Side-chain replacements in a minibinder for a Streptomycetaceae β-sandwich protein

The target was a glycosyl hydrolase family 30 beta sandwich domain-containing protein from Streptomycetaceae, possibly a single domain of it, and the binder was a 90-residue miniprotein. All structures and outcomes were computed, and none was tested by experiment.

Target sequence: MARVAVPVTQSSRAGTTLPAATTGDATNNHSVANDGRVILMVKNTNASSTARSITFLLTATVDGLSVTSRVESIPAGETQLFGPFDPNTYGTTMSVDVAHAELVINAIRV

Starting design: SAEEKARRYIRMLMEALPEVIEGLPPRRRRLMRRLAPYMTIWMKPNGNLRIKYEKIVLKIPPDMTREEIEQFLKAWLLVVAGEVERKMAQ

In silico complex, binder last:
């Protein structure tokens, strides 16, 4: 099962329109191309009060063991922007796990 | 000291925000000037900075350069402007 790629949008000019957000896929999860200048915009679309977690996986080059990960909880209705992600730490193709499809993601290259 | 470094870091963000706003195209610049009093900046105990407008939060890791902070503020302001403009069109 391949991770679903999140498209990266260049933010080079004022007025750049972001594409539709990528719906979180809690089964396959996601990948993001990462050159160290990428910000993830993550919105929790839950209509009530349920927080949802997003996980940014660290690179697996450390002895081939399970990746240590960074977990962020996003309250219902919030949009949080995360980054940058050091490619030496997160890899040039960053693995991102979502707890629920109510998380929607845009990736913005600055 | 670590405390002096932290104060300099949050001040860097506070100083960068108006400069980035002034670099926007005229319509968005005027909009962001009106919203700026409602933007909240703070530092977490772990040294991360946050800037928030309503439910839109930018999380800035420690030890970014001024130039990097400016680029991330531009991205965040794009998101804020898009959301506000969408609400205005409704």
């Amino acid at each position: 099962m391949a991770r679903v790629a999140v498209p990266v949008t260049q933010s080079s000019r004022a007025g750049t329109t972001l594409p539709a957000a990528t719906t979180g896929d809690a089964t396959n999860n996601h990948s993001v191309a990462n050159d160290g200048r990428v910000i993830l915009m993550v919105k929790n679309t839950n209509a009530s009060s349920t927080a949802r977690s997003i996980t940014f996986l660290l690179t697996a080059t450390v002895d081939g063991l399970s990746v240590t990960s960074r977990v962020e909880s996003i309250p219902a209705g919030e949009t949080q922007l995360f980054g940058p992600f050091d490619p030496n730490t997160y890899g040039t193709t960053m693995s991102v796990d979502v707890a629920h499809a109510e998380l929607v993601i845009n990736a913005i290259r600055v | 000291s670590a405390e002096e470094k932290a104060r300099r870091y949050i001040r860097m963000l506070m100083e960068a925000l108006p400069e980035v706003i002034e670099g926007l195209p005229p319509r968005r610049r005027r909009l962001m000037r009106r919203l700026a009093p409602y933007m909240t900046i703070w530092m977490k105990p772990n040294g991360n900075l946050r800037i928030k407008y309503e439910k839109i939060v930018l999380k800035i890791p420690p030890d970014m350069t001024r130039e990097e902070i400016e680029q991330f503020l531009k991205a965040w302001l794009l998101v804020v402007a898009g959301e506000v403009e969408r609400k205005m069109a409704q």

The starting binder paired its third strand with a target strand, Lys55, Val57 and Lys59 making backbone hydrogen bonds to target Thr79 and Leu81. Lys59 also formed a salt bridge with target Glu72. Alongside, the binder's third helix covered a hydrophobic surface comprising target Leu18, Ile39, Met41, Leu81, Pro84 and Val110. Each variant was compared with the incumbent, the best design up to that point. Residues below are the binder's unless assigned to the target.

1. Ile56→Tyr replaced a third-strand residue that rested against target Thr79. The variant was far inferior by the score and was set aside. It could not be placed reliably on the target; possibly the large ring did not fit beside the paired strands.

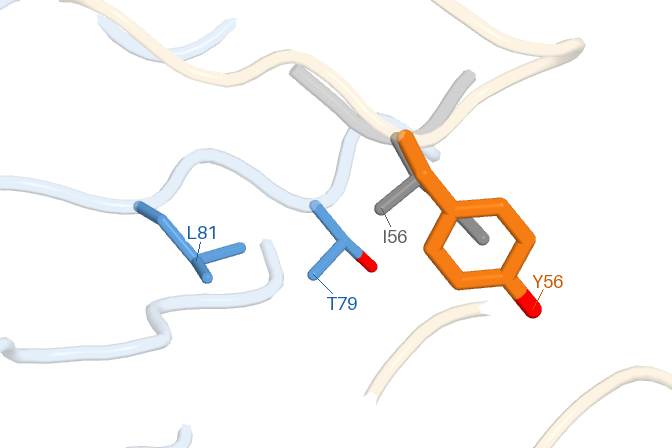
Ile56→Tyr is shown with target Thr79 and Leu81, the old side chain in gray, the new in orange and target residues in blue. These views use one predicted model apiece and draw its polar contacts as dashes; the text counts only contacts that most of the models share.

2. Ile56→Val shortened the same side chain, next to target Thr79, by one carbon. The score judged it inferior, and isoleucine stayed. Again no dependable complex emerged. Valine retains the β-branching that suits strands, so lost packing volume may have been responsible.

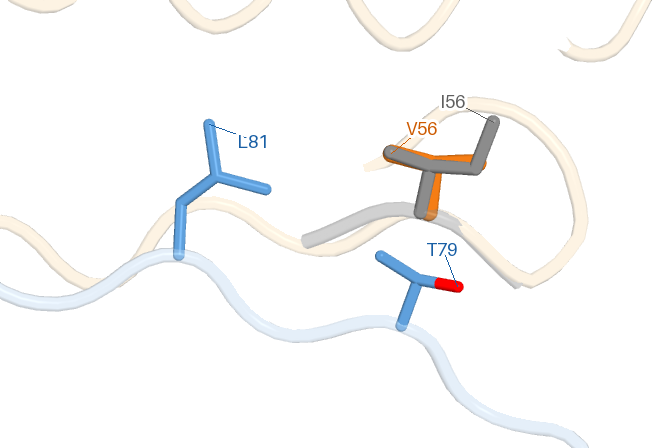
Ile56→Val is shown with target Thr79 and Leu81.

3. Leu58→Glu put an acid where the third strand met target Leu81. This variant proved far inferior and was dropped. Its position on the target was uncertain, but the cost of burying a carboxylate against a nonpolar surface offered a likely explanation.

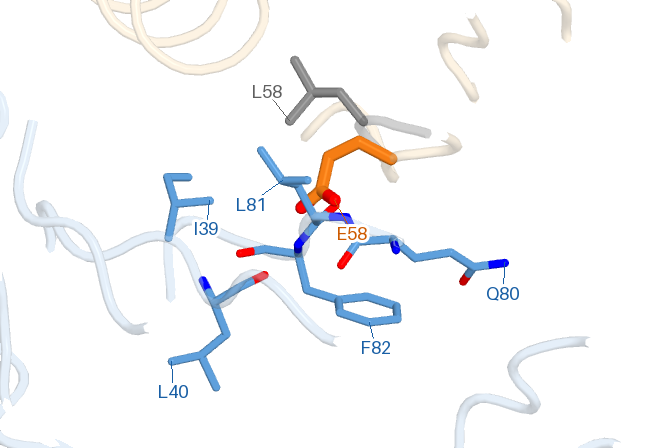
Leu58→Glu is laid onto the earlier design's pose, near target Ile39, Leu81 and Phe82.

4. Asn48→Trp altered a second-strand residue with no persistent target contact. Far superior by the score, the variant became the incumbent. The indole only grazed target Arg70, too little to explain so large a gain; removing asparagine may instead have benefited the binder's local conformation.

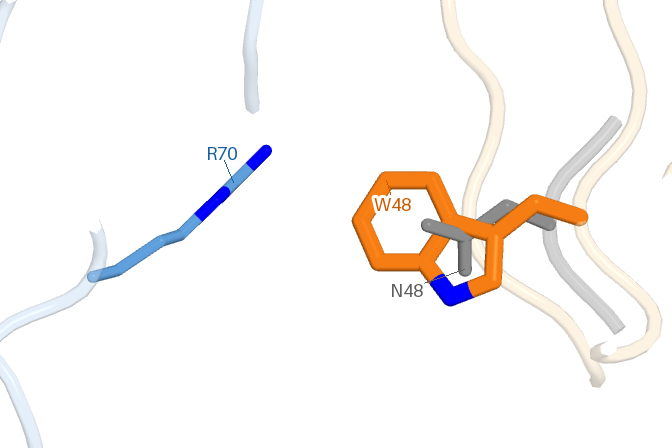
Asn48→Trp is shown with target Arg70.

5. Met14→Lys introduced a charge in the first helix, at a position without steady target contact. The result was superior, and the replacement was kept. Lysine did not engage the target either, so the contacts left the gain unexplained.

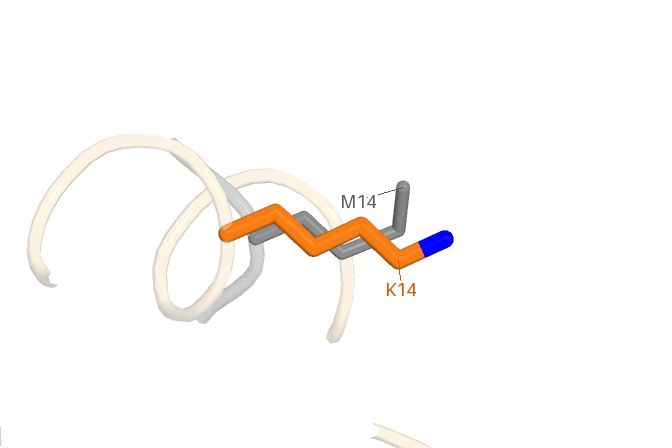
Met14→Lys is shown with no target residue close enough to draw.

6. Phe72→Gly removed a third-helix ring that lay against target Ile39, Pro84 and Val110. The variant was superior by the score and took over as incumbent. Glycine merely brushed target Ile39 and Pro84, but Arg50 gained a salt bridge to target Glu72, and Lys59 a backbone hydrogen bond to target Gly83. Val57 shifted from target Glu78 to Gln80, while Lys55 left target Gly77. The ring had perhaps obstructed a longer strand pairing.

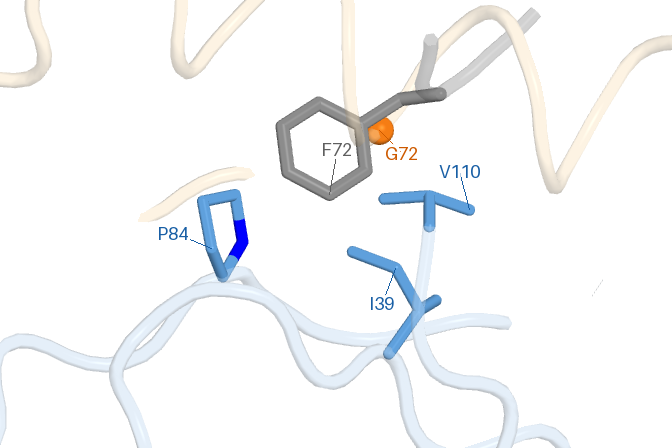
Phe72→Gly is shown with target Ile39, Pro84 and Val110.

7. Ile56→Leu moved the branch point of a side chain now lightly touching target Thr79 and Leu81. It scored as inferior, and the incumbent stood. Leucine grazed only Thr79, and both backbone hydrogen bonds to that target residue disappeared, although Pro61 gained packing. Together, the three replacements suggested that this position needed both the size and the shape of isoleucine.

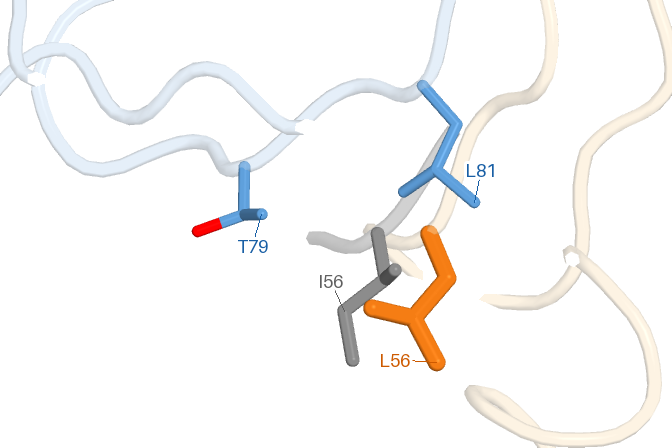
Ile56→Leu is shown with target Thr79 and Leu81.

8. Lys55→Gln neutralized a loop residue that leaned on target Glu78 and bonded through its backbone to target Thr79. The variant was far inferior and was discarded. Glutamine scarcely reached either partner, Val57 also lost its bond to target Thr79, and Lys52 lost a salt bridge to target Glu78. Positive charge near that glutamate probably helped secure this end of the pairing.

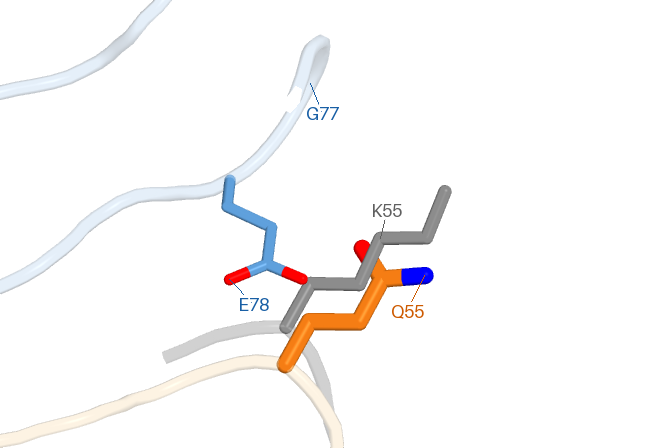
Lys55→Gln is shown with target Gly77 and Glu78.

9. Arg28→Val changed a second-helix residue that skimmed target Gly15. By the score it was inferior, so arginine remained. Valine made no lasting contact, and the links from Lys52 to target Glu78 and from Lys55 to target Thr79 were lost. A β-branched residue may have disturbed the helix and, indirectly, the binder's seating.

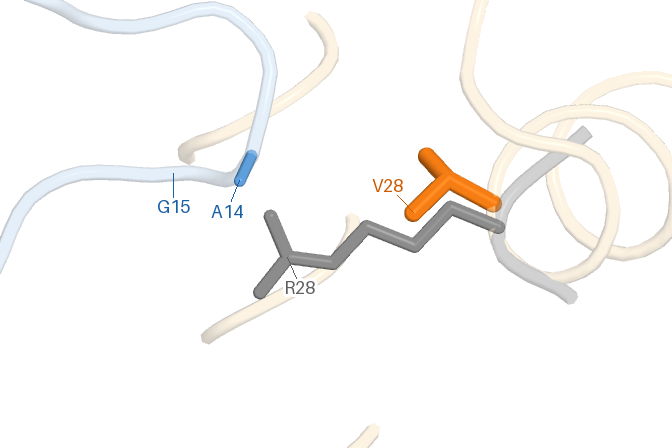
Arg28→Val is shown with target Ala14 and Gly15.

10. Gln71→Ile replaced a polar third-helix residue lying against target Arg37 and Val110. This variant was superior and was carried forward. Isoleucine kept both contacts and added target Ile39 and Pro84, plausibly covering part of the nonpolar patch vacated by Phe72.

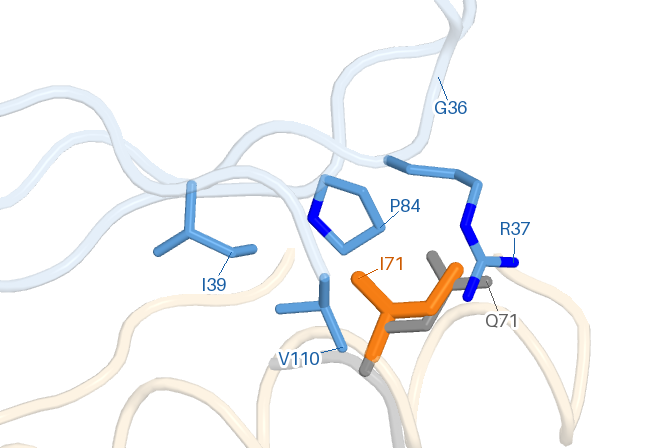
Gln71→Ile is shown with target Arg37, Ile39, Pro84 and Val110.

11. Lys74→Arg exchanged basic residues where the third helix met target Val110. The score was essentially unchanged, and lysine was retained. Arginine preserved that contact but lay near the like charge of target Arg37, so the larger group apparently offered no net advantage.

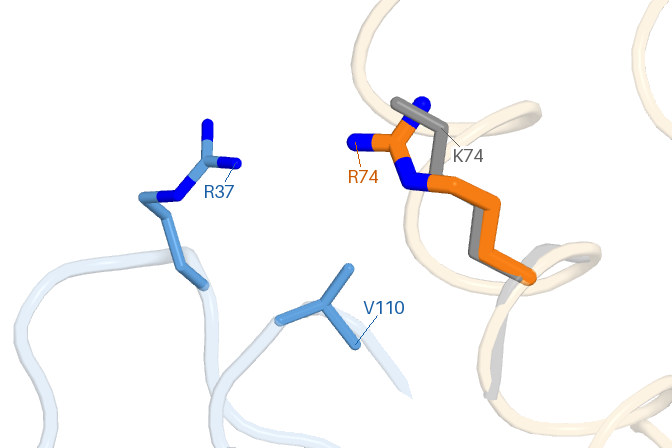
Lys74→Arg is shown with target Arg37 and Val110.

12. Trp48→Pro removed an indole that had by now settled against target Phe56 and Arg70. The variant came out level with the incumbent, which stayed. Proline had no steady target contact, supporting the inference that the earlier gain owed more to losing asparagine than to aromatic packing.

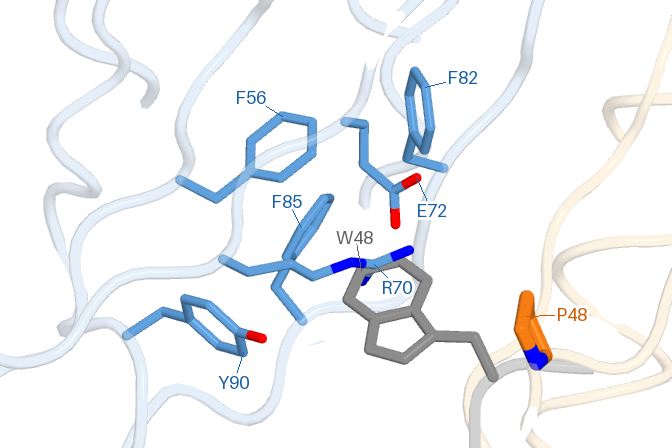
Trp48→Pro is shown with target Phe56, Arg70, Glu72 and Phe82.

13. Met39→Phe/Leu78→Met/Glu83→Asp combined a loop replacement with two in the third helix. Of the old residues, only Leu78 touched the target, faintly, at Ser11, Ser12 and Gly15. The score barely moved, and none was adopted. Met78 rested on target Leu18 while the other two remained out of contact; the individual effects could have been small or offsetting.

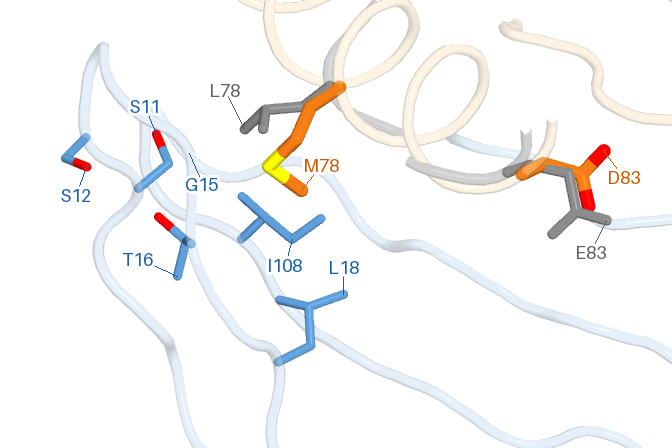
Leu78→Met/Glu83→Asp is shown with target Ser11, Ser12, Gly15 and Leu18.

14. Glu68→Lys reversed the charge of a third-helix residue adjoining target Pro84. Neither superior nor inferior, the variant was not taken up. Lysine maintained that contact and added a hydrogen bond to the backbone of target Gly36. The sign of the charge seemed to matter little here.

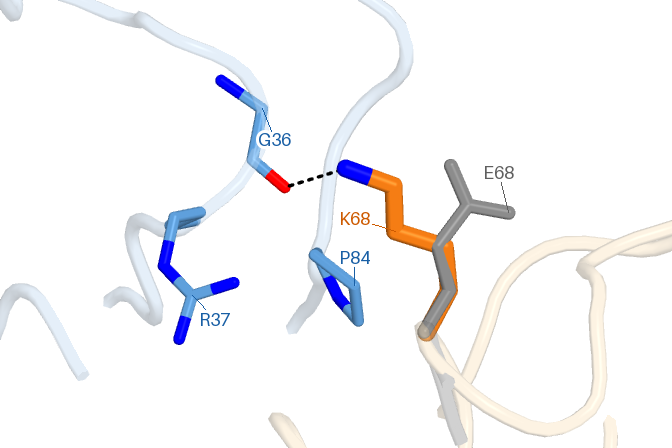
Glu68→Lys is shown with target Gly36, Arg37 and Pro84.

15. Arg50→Ala/Lys52→Arg/Met64→Pro altered two second-strand residues and one in a loop. Arg50 had formed a salt bridge with target Glu72, Lys52 had just reached target Glu78, and Met64 had lain against target Pro84. The combination was superior by the score and became the incumbent. Ala50 and Pro64 made no steady contact, but Arg52 formed a salt bridge with target Glu78, Lys44 took over the bridge to target Glu72, and Trp48 extended onto target Glu72 and Phe82. Better-arranged charge pairs may have helped, though no single replacement could be credited.

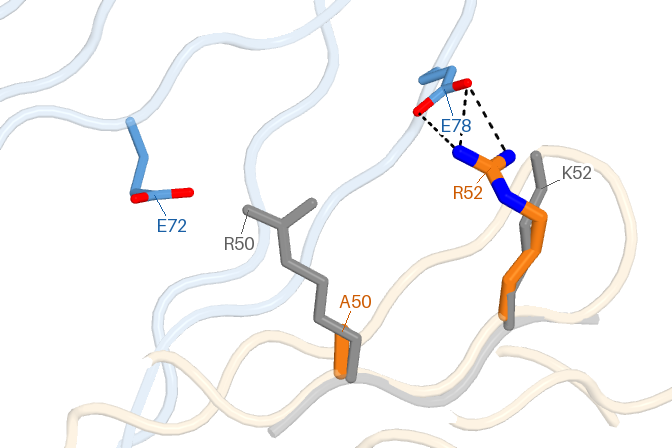
Arg50→Ala/Lys52→Arg is shown with target Glu72 and Glu78.

16. Arg28→Ala/Trp48→Met/Trp76→Leu reduced three large side chains. Arg28 had grazed target Ala14 and Gly15, Trp48 had covered target Phe56, Arg70, Glu72 and Phe82, and Trp76 had rested on target Leu81. The score was about equal, leaving the incumbent in place. Ala28 lost contact, Met48 kept only target Glu72, and Leu76 brushed target Leu81. Unless opposing effects cancelled, bulk at these positions appeared dispensable.

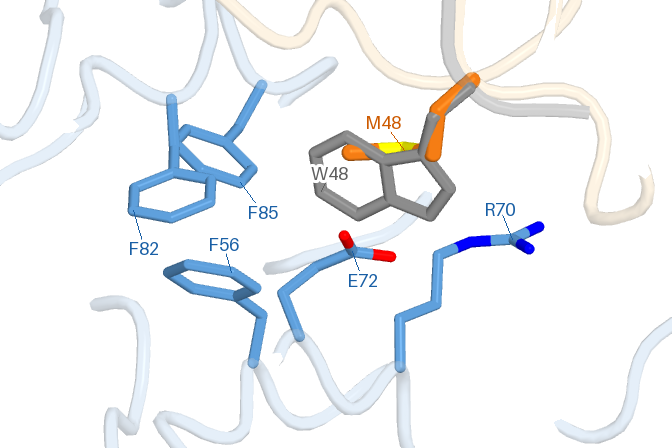
Trp48→Met is shown with target Phe56, Arg70, Glu72 and Phe82.

The best design overall was variant 15, which carried Met14→Lys/Asn48→Trp/Arg50→Ala/Lys52→Arg/Met64→Pro/Gln71→Ile/Phe72→Gly. It was far superior to the start by the score, and its interface was predicted with confidence.

Final design: SAEEKARRYIRMLKEALPEVIEGLPPRRRRLMRRLAPYMTIWMKPNGWLAIRYEKIVLKIPPDPTREEIEIGLKAWLLVVAGEVERKMAQ

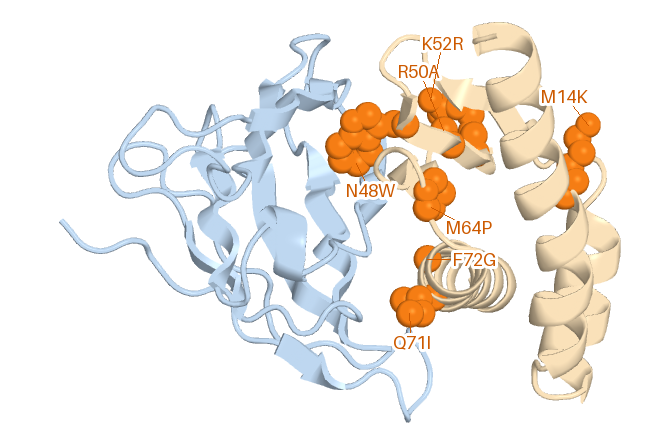
The whole final complex is shown with the target in pale blue, the binder in pale orange and side chains differing from the start as orange spheres.

Against this target, the predictions favored an intact strand pairing, with the backbones of binder residues 55, 57 and 59 bonded to target Thr79, Leu81 and Gly83. They preferred isoleucine at 56 and nonpolar leucine at 58. Basic side chains flanked the pairing: Lys44 and Lys59 at target Glu72, and Arg52 and Lys55 at target Glu78. On the third helix, the preferred arrangement was aliphatic Ile71 over target Ile39, Pro84 and Val110, with a minimal residue at 72 and Val79 against target Met41 and Leu81. Position 48 accepted quite different nonpolar residues.

The predictions disfavored asparagine at 48, reshaping the side chain at 56, an acid at 58, loss of the charge at 55 and valine at helical position 28. Added side-chain contacts alone were a poor guide to predicted binding, whereas every variant seen to lose a backbone bond to target Thr79 was inferior.